Researcher: The target is a Peptidase M60 domain-containing protein from Allacma fusca: MTPESYKVAVSEYISTGLDFNYWKSEPFLALMTYVQLQRAYGRTAFKQVFAKYRALPEEERPRNDQQKIDMWMTMFSRTVGEDLSSFLISWGHPVTDEARNSISDLPGSGLSMSDLLNH

The starting antibody Fv is: VH: QVQLVQSGSELKKPGASVKVSCKASGYTEDEVVLHWVRQAPGQGLEWMGWIYTGIGLITYADDFKGRFVFSLDTSVSTAYLQISSLKAEDTAVYYCARIEVNKPSREYWGQGTLVTVSS VL: DIVMTQSPLSLPVTPGEPASISCKSSQSLKGRYSGPNFIAWYLQKPGQSPQLLIYWNSNLSSGVPDRFSGSGSGTDFTLKISRVEAEDVGVYYCKQKRYTRAFGQGTKLEIK

Co-folded model of the target and the binder:
């Protein structure tokens, strides 16, 4: 993957208005989102998050798309110790204010989708 | 509840410049995509390009590369369209439009700014 | 570049009768993987800014009456009005949202 090709893909996404259904329909955008998280926090953070998901009691599992979106944000944030809500919002993820407030004790990550466009 | 308020109509002579403003009021958050759209009298809508507020990234439609410049002043939540070397065919209503991030059903359009270029 | 082609460009209609507007794109607007079709429809009433009617091909924007519907897939899309009312007069535009923006030419709906 070349820098020019991911800049083109991100620019196309921006022109949709950061439409989350577009993001979901384009696995390459998800890949780039997760590459930023891997570069910032390493593969161990992902393993820890997936282990937390596997350990969830049935009654705590997300039941709908909104709960899945919010839980991904809060669980990853708690795992790495930084508030990722602004980062995920920069990628067009529709996290709720309730979920953002639930992790407001964490320091901000400083990550943004736009960091890809500066390198 | 976001509102986009554009500057008033302009009457200009050929060769002059004009600067149209588009001020966002109400709640303004993180990164957004702002579009500019032109409509000449009796004609259809022409997309001119967008500006992404995260890092000021700009894309112009091919027909608008040159005399048309988008800019931002984030301190006052205002976007600008500047047109230099005005021609009679630049006579049109110019709109700004904003889509709330991840909510394509929430589009906000400015009221339009009529620019008239006449000798 | 993606070309959006609307037909007809002028549509006189008797009130109470249906209306149909076609929009064709030069490339598929369907998301590569399970996404919707990235097309929107707008109405510009005389003297007003454009207003969003339909997004993602078939979703009605808030406050839009259910006599409006959108359908189609890939490259061929249709806006339908089941029963035209006097307030529906104006110019209808399709717009693609999958690539760099493009509007159709517009369809002027008029009462006969």
């Amino acid at each position: 993957m070349t820098p020019e090709s991911y800049k083109v893909a991100v620019s196309e996404y921006i022109s949709t208005g950061l439409d989350f259904n577009y993001w979901k329909s384009e696995p390459f955008l998800a890949l780039m989102t997760y590459v930023q998280l891997q570069r910032a926090y390493g593969r161990t953070a992902f393993k820890q998050v997936f282990a937390k998901y596997r350990a969830l009691p049935e009654e705590e599992r997300p039941r709908n798309d909104q709960q899945k979106i919010d839980m991904w944000m809060t669980m990853f944030s708690r795992t790495v110790g930084e508030d990722l809500s602004s980062f995920l919002i920069s990628w067009g993820h529709p996290v709720t204010d309730e979920a953002r407030n639930s992790i407001s004790d964490l320091p901000g990550s400083g990550l943004s989708m736009s960091d890809l466009l500066n390198h | 509840q976001v509102q986009l308020v554009q500057s008033g109509s302009e009457l200009k002579k050929p060769g002059a410049s004009v600067k149209v403003s588009c001020k966002a009021s109400g709640y303004t958050e993180d990164e957004v995509v702002l579009h500019w759209v032109r409509q000449a009298p009796g004609q259809g809508l022409e997309w001119m390009g967008w500006i992404y507020t995260g890092i000021g990234l700009i894309t112009y439609a091919d027909d608008f590369k040159g005399r048309f410049v988008f800019s931002l002043d984030t301190s006052v939540s205002t976007a600008y369209l500047q047109i230099s070397s005005l021609k009679a065919e630049d006579t049109a209503v110019y709109y700004c439009a904003r889509i709330e991030v991840n909510k394509p059903s929430r589009e906000y359009w400015g009221q339009g700014t009529l620019v008239t270029v006449s000798s | 570049d993606i070309v959006m082609t609307q037909s007809p460009l002028s549509l006189p209609v008797t009130p109470g009768e249906p209306a149909s507007i076609s929009c064709k794109s030069s490339q598929s607007l369907k998301g590569r993987y399970s996404g919707p079709n990235f097309i929107a429809w707008y109405l510009q009433k005389p003297g007003q800014s454009p207003q969003l009617l339909i997004y993602w091909n078939s979703n009605l924007s808030s406050g839009v009456p259910d006599r409006f519907s959108g359908s189609g897939s890939g490259t061929d899309f249709t806006l339908k009005i089941s029963r035209v009312e006097a307030e529906d007069v104006g110019v209808y535009y399709c717009k693609q949202k999958r690539y760099t923006r493009a509007f159709g030419q517009g369809t002027k709906l008029e009462i006969k």

Where is the site?

Modeller: It spans the target's Ser11 to Phe28, Ile89 to Pro94 and Ser112 to Leu117, a mix of helices and loops. Numbering is sequential along each chain, and HC and LC mark the antibody's heavy and light chains. Every statement about binding is inferred from computed structures, with nothing measured. The starting design has no reliable pose.

Researcher: What does HC Gly54Leu do?

Modeller: It is superior by the score and becomes the working design. A credible complex appears, with this CDR-H2 leucine against target Ser90. It probably helps by supplying packing surface that glycine lacks, or by restraining the loop.

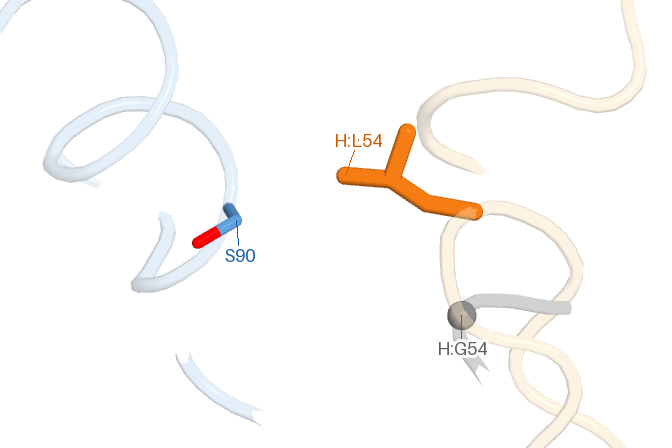
HC Gly54Leu beside target Ser90, with the old residue in gray, the new in orange and the target in blue. Only one of the repeated predictions is pictured each time, with dashes for its possible hydrogen bonds; the text counts only contacts that most of the models share.

Researcher: And HC Asn102Tyr + LC Arg32Gln?

Modeller: That mutant is expected to reduce affinity sharply, and its pose becomes uncertain. HC Asn102, in CDR-H3, paired backbones with target Gly17 and Leu18, hydrogen-bonded to the backbone of Phe20 and Gly92, and packed against Phe20 and Pro94. Tyrosine may be too bulky there. Glutamine also cannot keep the salt bridge from LC Arg32 to target Glu26, so either substitution could be responsible.

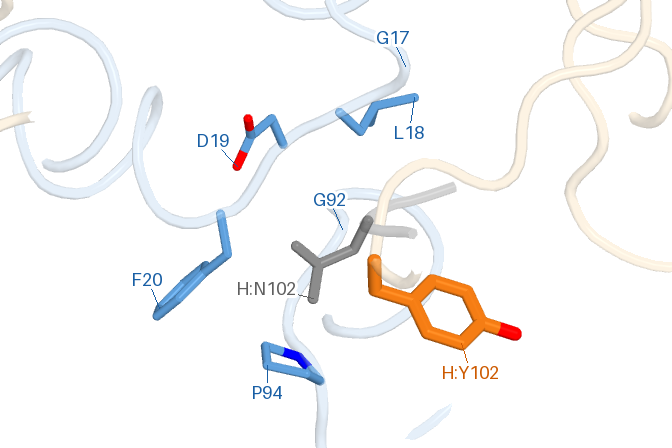
HC Asn102Tyr laid onto the earlier pose, near target Gly17 to Phe20, Gly92 and Pro94.

Researcher: What about LC Tyr99Asp?

Modeller: It is level by the score, so the working design stands. Either side chain at this CDR-L3 position only grazes target Glu12 and Ser15. A few contacts shift elsewhere, without net benefit.

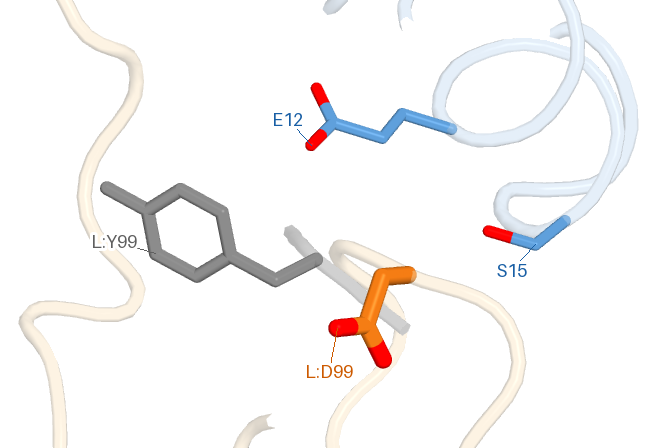
LC Tyr99Asp near target Glu12 and Ser15.

Researcher: How does LC Pro36Val fare?

Modeller: By the score it is far inferior, with no dependable pose. The proline rested against target Asn21. Valine is similarly nonpolar, so the loss may reflect proline's role in shaping CDR-L1.

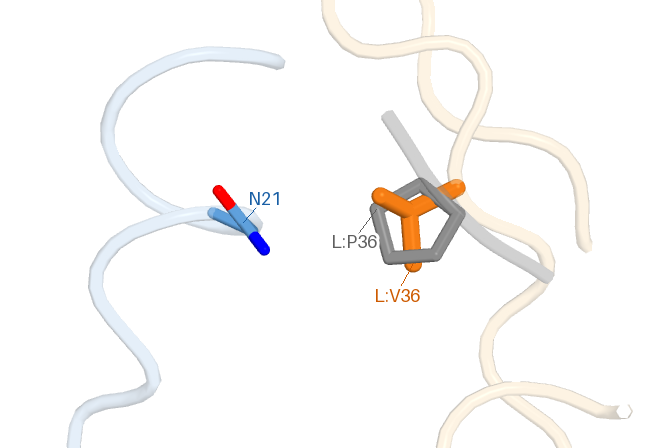
LC Pro36Val near target Asn21.

Researcher: Take HC Tyr52Lys + HC Asn102Tyr.

Modeller: A large reduction in affinity is expected, and the binder cannot be placed reliably. HC Tyr52, in CDR-H2, lay against target Ile14 and Leu18 and hydrogen-bonded to the Ser90 backbone. Lysine trades that ring for a flexible, charged chain beside nonpolar residues. The hydrogen-bonding HC Asn102 is replaced too, so the effects cannot be separated.

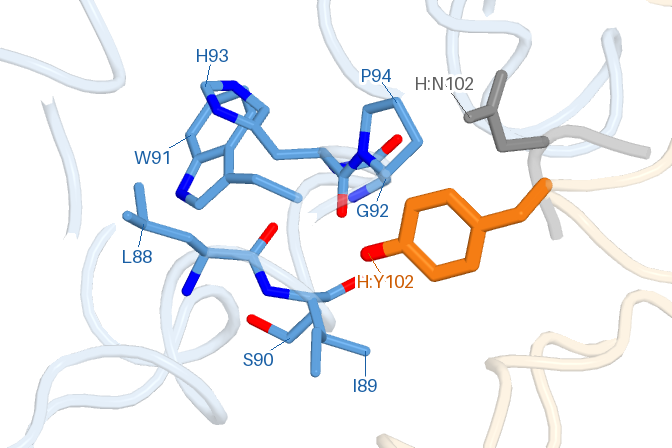
HC Asn102Tyr laid onto the earlier pose, with target Leu88 to Pro94.

Researcher: What follows from HC Ile99Ser + LC Arg98Ile?

Modeller: The pair is greatly inferior by the score and leaves the pose unresolved. LC Arg98, in CDR-L3, formed a salt bridge with target Glu26 and met Tyr22 through packing and a backbone hydrogen bond. Isoleucine has no charge to offer. HC Ile99 only brushed target Thr16 and Gly17, but may support CDR-H3 from within.

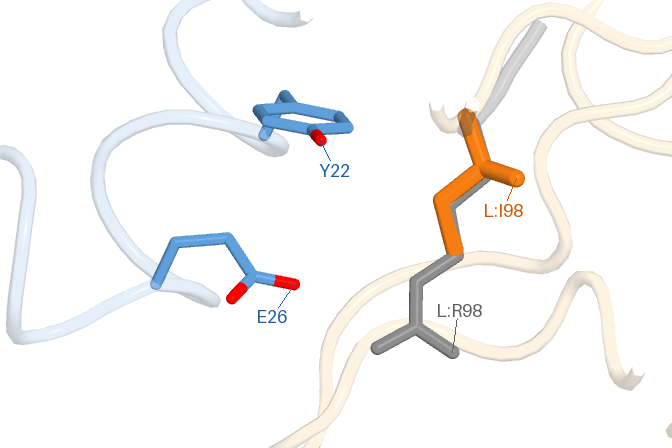
LC Arg98Ile laid onto the earlier pose, near target Tyr22 and Glu26.

Researcher: And HC Ile99Ala + LC Arg98Ser?

Modeller: This too is expected to reduce affinity severely, again without a trustworthy pose. Serine is polar, but short and uncharged, so it cannot replace the bridge to target Glu26. Both pairs also shrink HC Ile99, leaving the cause open.

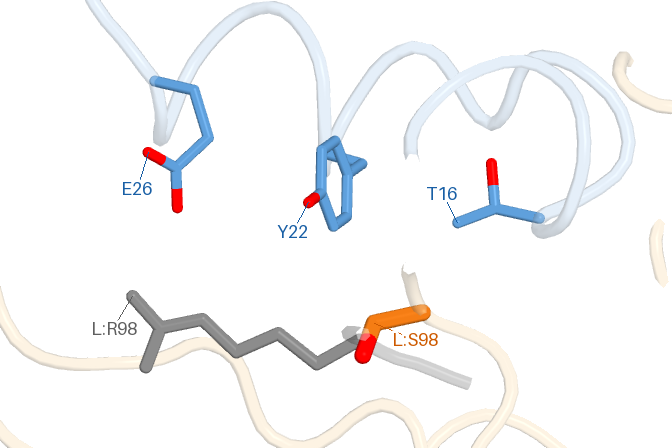
LC Arg98Ser laid onto the earlier pose, near target Thr16, Tyr22 and Glu26.

Researcher: What happens with HC Glu31Arg?

Modeller: It is expected to enhance affinity and joins the working design. This CDR-H1 position packs against target Ile89 before and after. HC Leu54 now reaches Ile89 as well, while HC Asn102 loses touch with target Pro94. No new salt bridge appears, so the contacts do not clearly explain the gain.

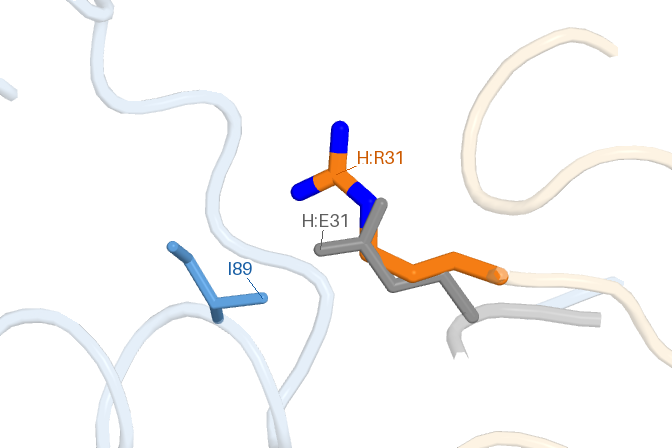
HC Glu31Arg beside target Ile89.

Researcher: How about HC Val101Ser?

Modeller: The score rates it inferior, and valine stays. In CDR-H3, valine packed against target Leu18, whereas serine merely skims Gly17, Leu18 and Gly92. Lost hydrophobic contact is the likely cost. Target Ser15 also swaps hydrogen-bond partners, from HC His35 to HC Trp50.

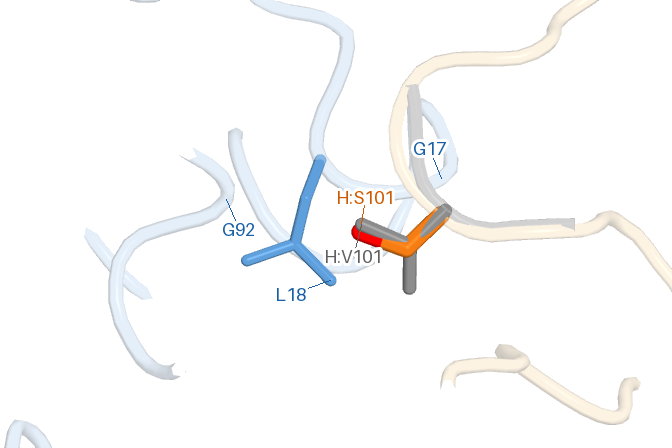
HC Val101Ser near target Gly17, Leu18 and Gly92.

Researcher: What of HC Pro104Arg + LC Tyr33Ala?

Modeller: Affinity is expected to fall steeply, and no convincing pose remains. LC Tyr33, in CDR-L1, packed against target Ser25 and paired backbones with it; alanine removes the ring. HC Pro104 scarcely met target Asp19, but may stiffen CDR-H3. Either loss could matter.

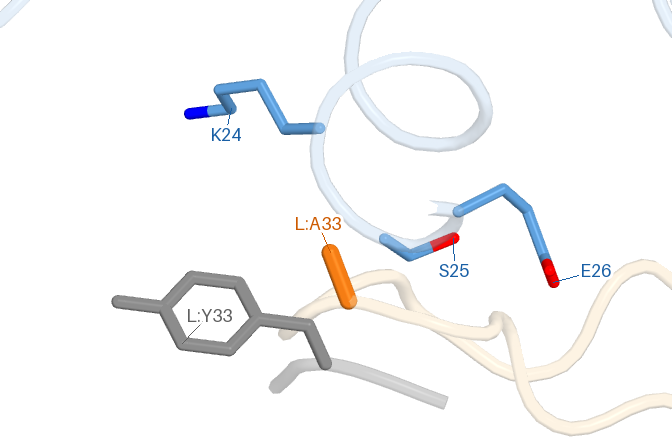
LC Tyr33Ala laid onto the earlier pose, near target Lys24, Ser25 and Glu26.

Researcher: Does HC Ile58Arg change anything?

Modeller: Predicted affinity is essentially unchanged, and it is not kept. Neither side chain at this CDR-H2 position makes lasting contact with the target, which probably explains the tolerance.

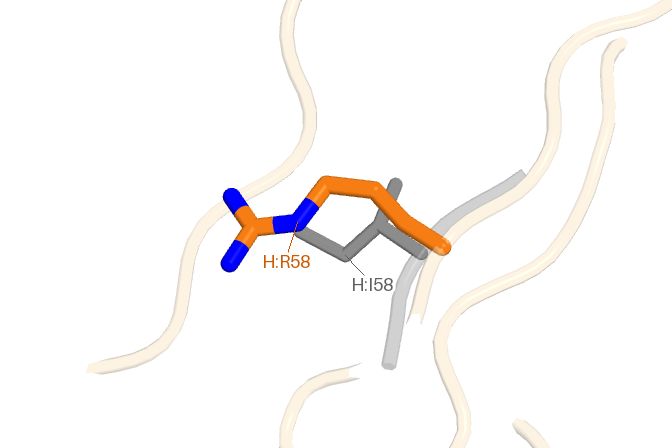
HC Ile58Arg, with no target residue close enough to draw.

Researcher: And HC Ile55Leu + LC Tyr99Leu?

Modeller: This mutant is superior by the score, and both substitutions enter the working design. In CDR-H2, isoleucine packed against target Ser114 alone; the differently branched leucine also reaches Ser90 and Met113. LC position 99 loses its faint contact. Elsewhere, HC Tyr52 gains target Met113 and LC Lys97 engages Ser15 and Tyr22, while LC Arg98 leaves Tyr22 and LC Tyr33 loses its backbone bond to Ser25. Broader packing plausibly helps, but neither substitution is isolated.

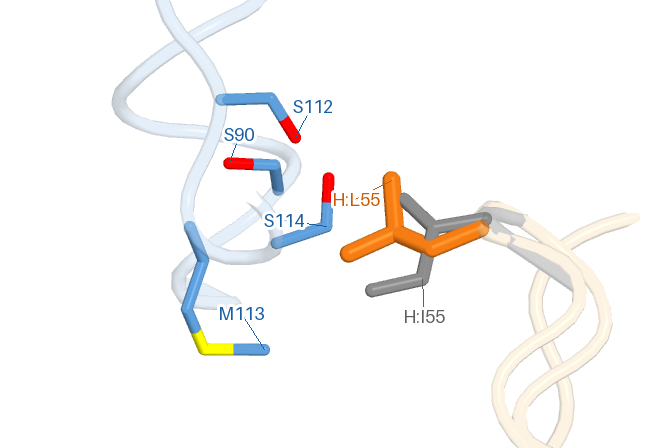
HC Ile55Leu with target Ser90, Ser112, Met113 and Ser114.

Researcher: What about HC Val101Ser + HC Lys103Phe?

Modeller: It is far inferior by the score, despite new contacts. Serine hydrogen-bonds to the backbone of target Gly17 and Asp19, and phenylalanine packs against Phe20, Ile69 and Pro94, where lysine had no stable contact. However, valine's packing on target Leu18 goes, as do the backbone bonds from HC Asn102 to Gly17 and LC Lys97 to Ser15. Serine alone was already unfavorable, and the ring may disturb CDR-H3 further.

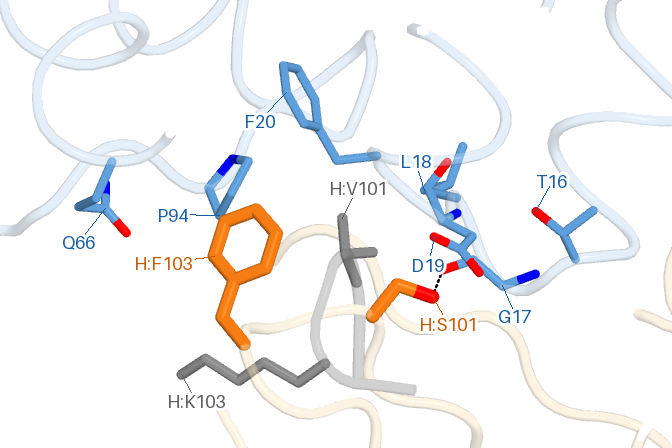
HC Val101Ser + HC Lys103Phe, with the old binder laid onto the new pose, near target Thr16 to Phe20, Gln66 and Pro94.

Researcher: And HC Glu100Ile?

Modeller: The score is about even, so glutamate stays. Both side chains at this CDR-H3 position hardly reach target Gly17, so their chemistry seems to matter little.

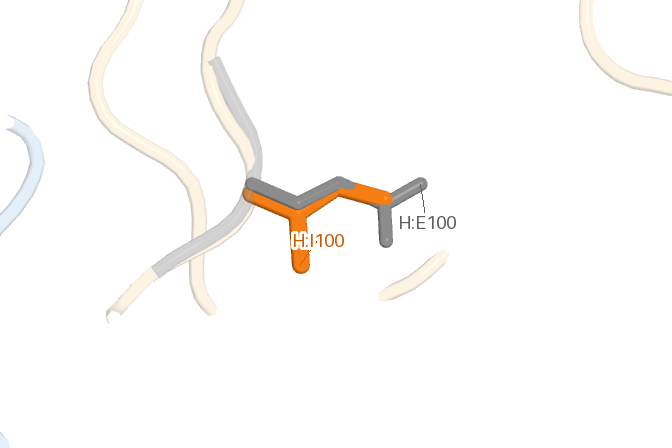
HC Glu100Ile, with no target residue near enough to show.

Researcher: Which design is best overall?

Modeller: It carries HC Glu31Arg + HC Gly54Leu + HC Ile55Leu + LC Tyr99Leu, is far superior to the start by the score, and has a confidently predicted interface: VH: QVQLVQSGSELKKPGASVKVSCKASGYTEDRVVLHWVRQAPGQGLEWMGWIYTLLGLITYADDFKGRFVFSLDTSVSTAYLQISSLKAEDTAVYYCARIEVNKPSREYWGQGTLVTVSS VL: DIVMTQSPLSLPVTPGEPASISCKSSQSLKGRYSGPNFIAWYLQKPGQSPQLLIYWNSNLSSGVPDRFSGSGSGTDFTLKISRVEAEDVGVYYCKQKRLTRAFGQGTKLEIK

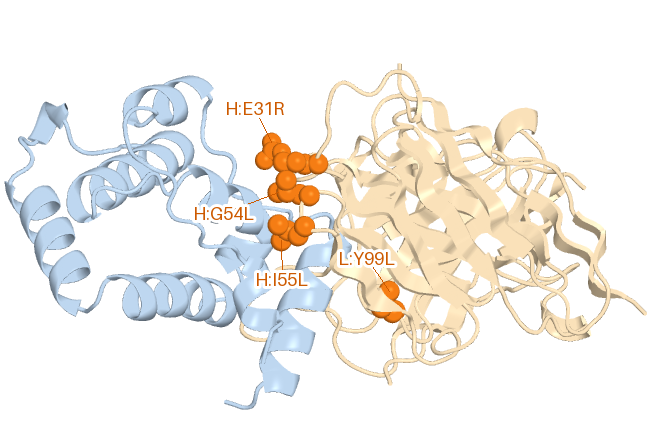
The final complex, with the target pale blue, the binder pale orange and the changed side chains as orange spheres.

Researcher: What does this target want from a binder?

Modeller: The predictions favor nonpolar and aromatic packing from CDR-H2: leucines at HC 54, 55 and 57 against target Ile89, Ser90, Met113, Ser114 and Leu117, with HC Trp50 and Tyr52 over Ile14. They prefer arginine to glutamate at HC 31. In CDR-H3, they favor valine at HC 101 against target Leu18, and a compact asparagine at HC 102 bonding to the Gly17 and Phe20 backbone.

In the final model, LC Tyr33 covers target Pro27 and Phe28, LC Trp56 meets Asp19 and Tyr22, and the basic LC Lys97 and Arg98 meet Glu12, the arginine through a salt bridge.

The predictions disfavor serine at HC 101 and valine at LC 36. Replacing HC Tyr52, Ile99, Asn102, Lys103 or Pro104, or LC Arg32, Tyr33 or Arg98, also looks risky, though that evidence comes only from paired substitutions. HC 58, HC 100 and LC 99 appear tolerant, and extra contacts seem of little use when they displace existing packing and backbone bonds.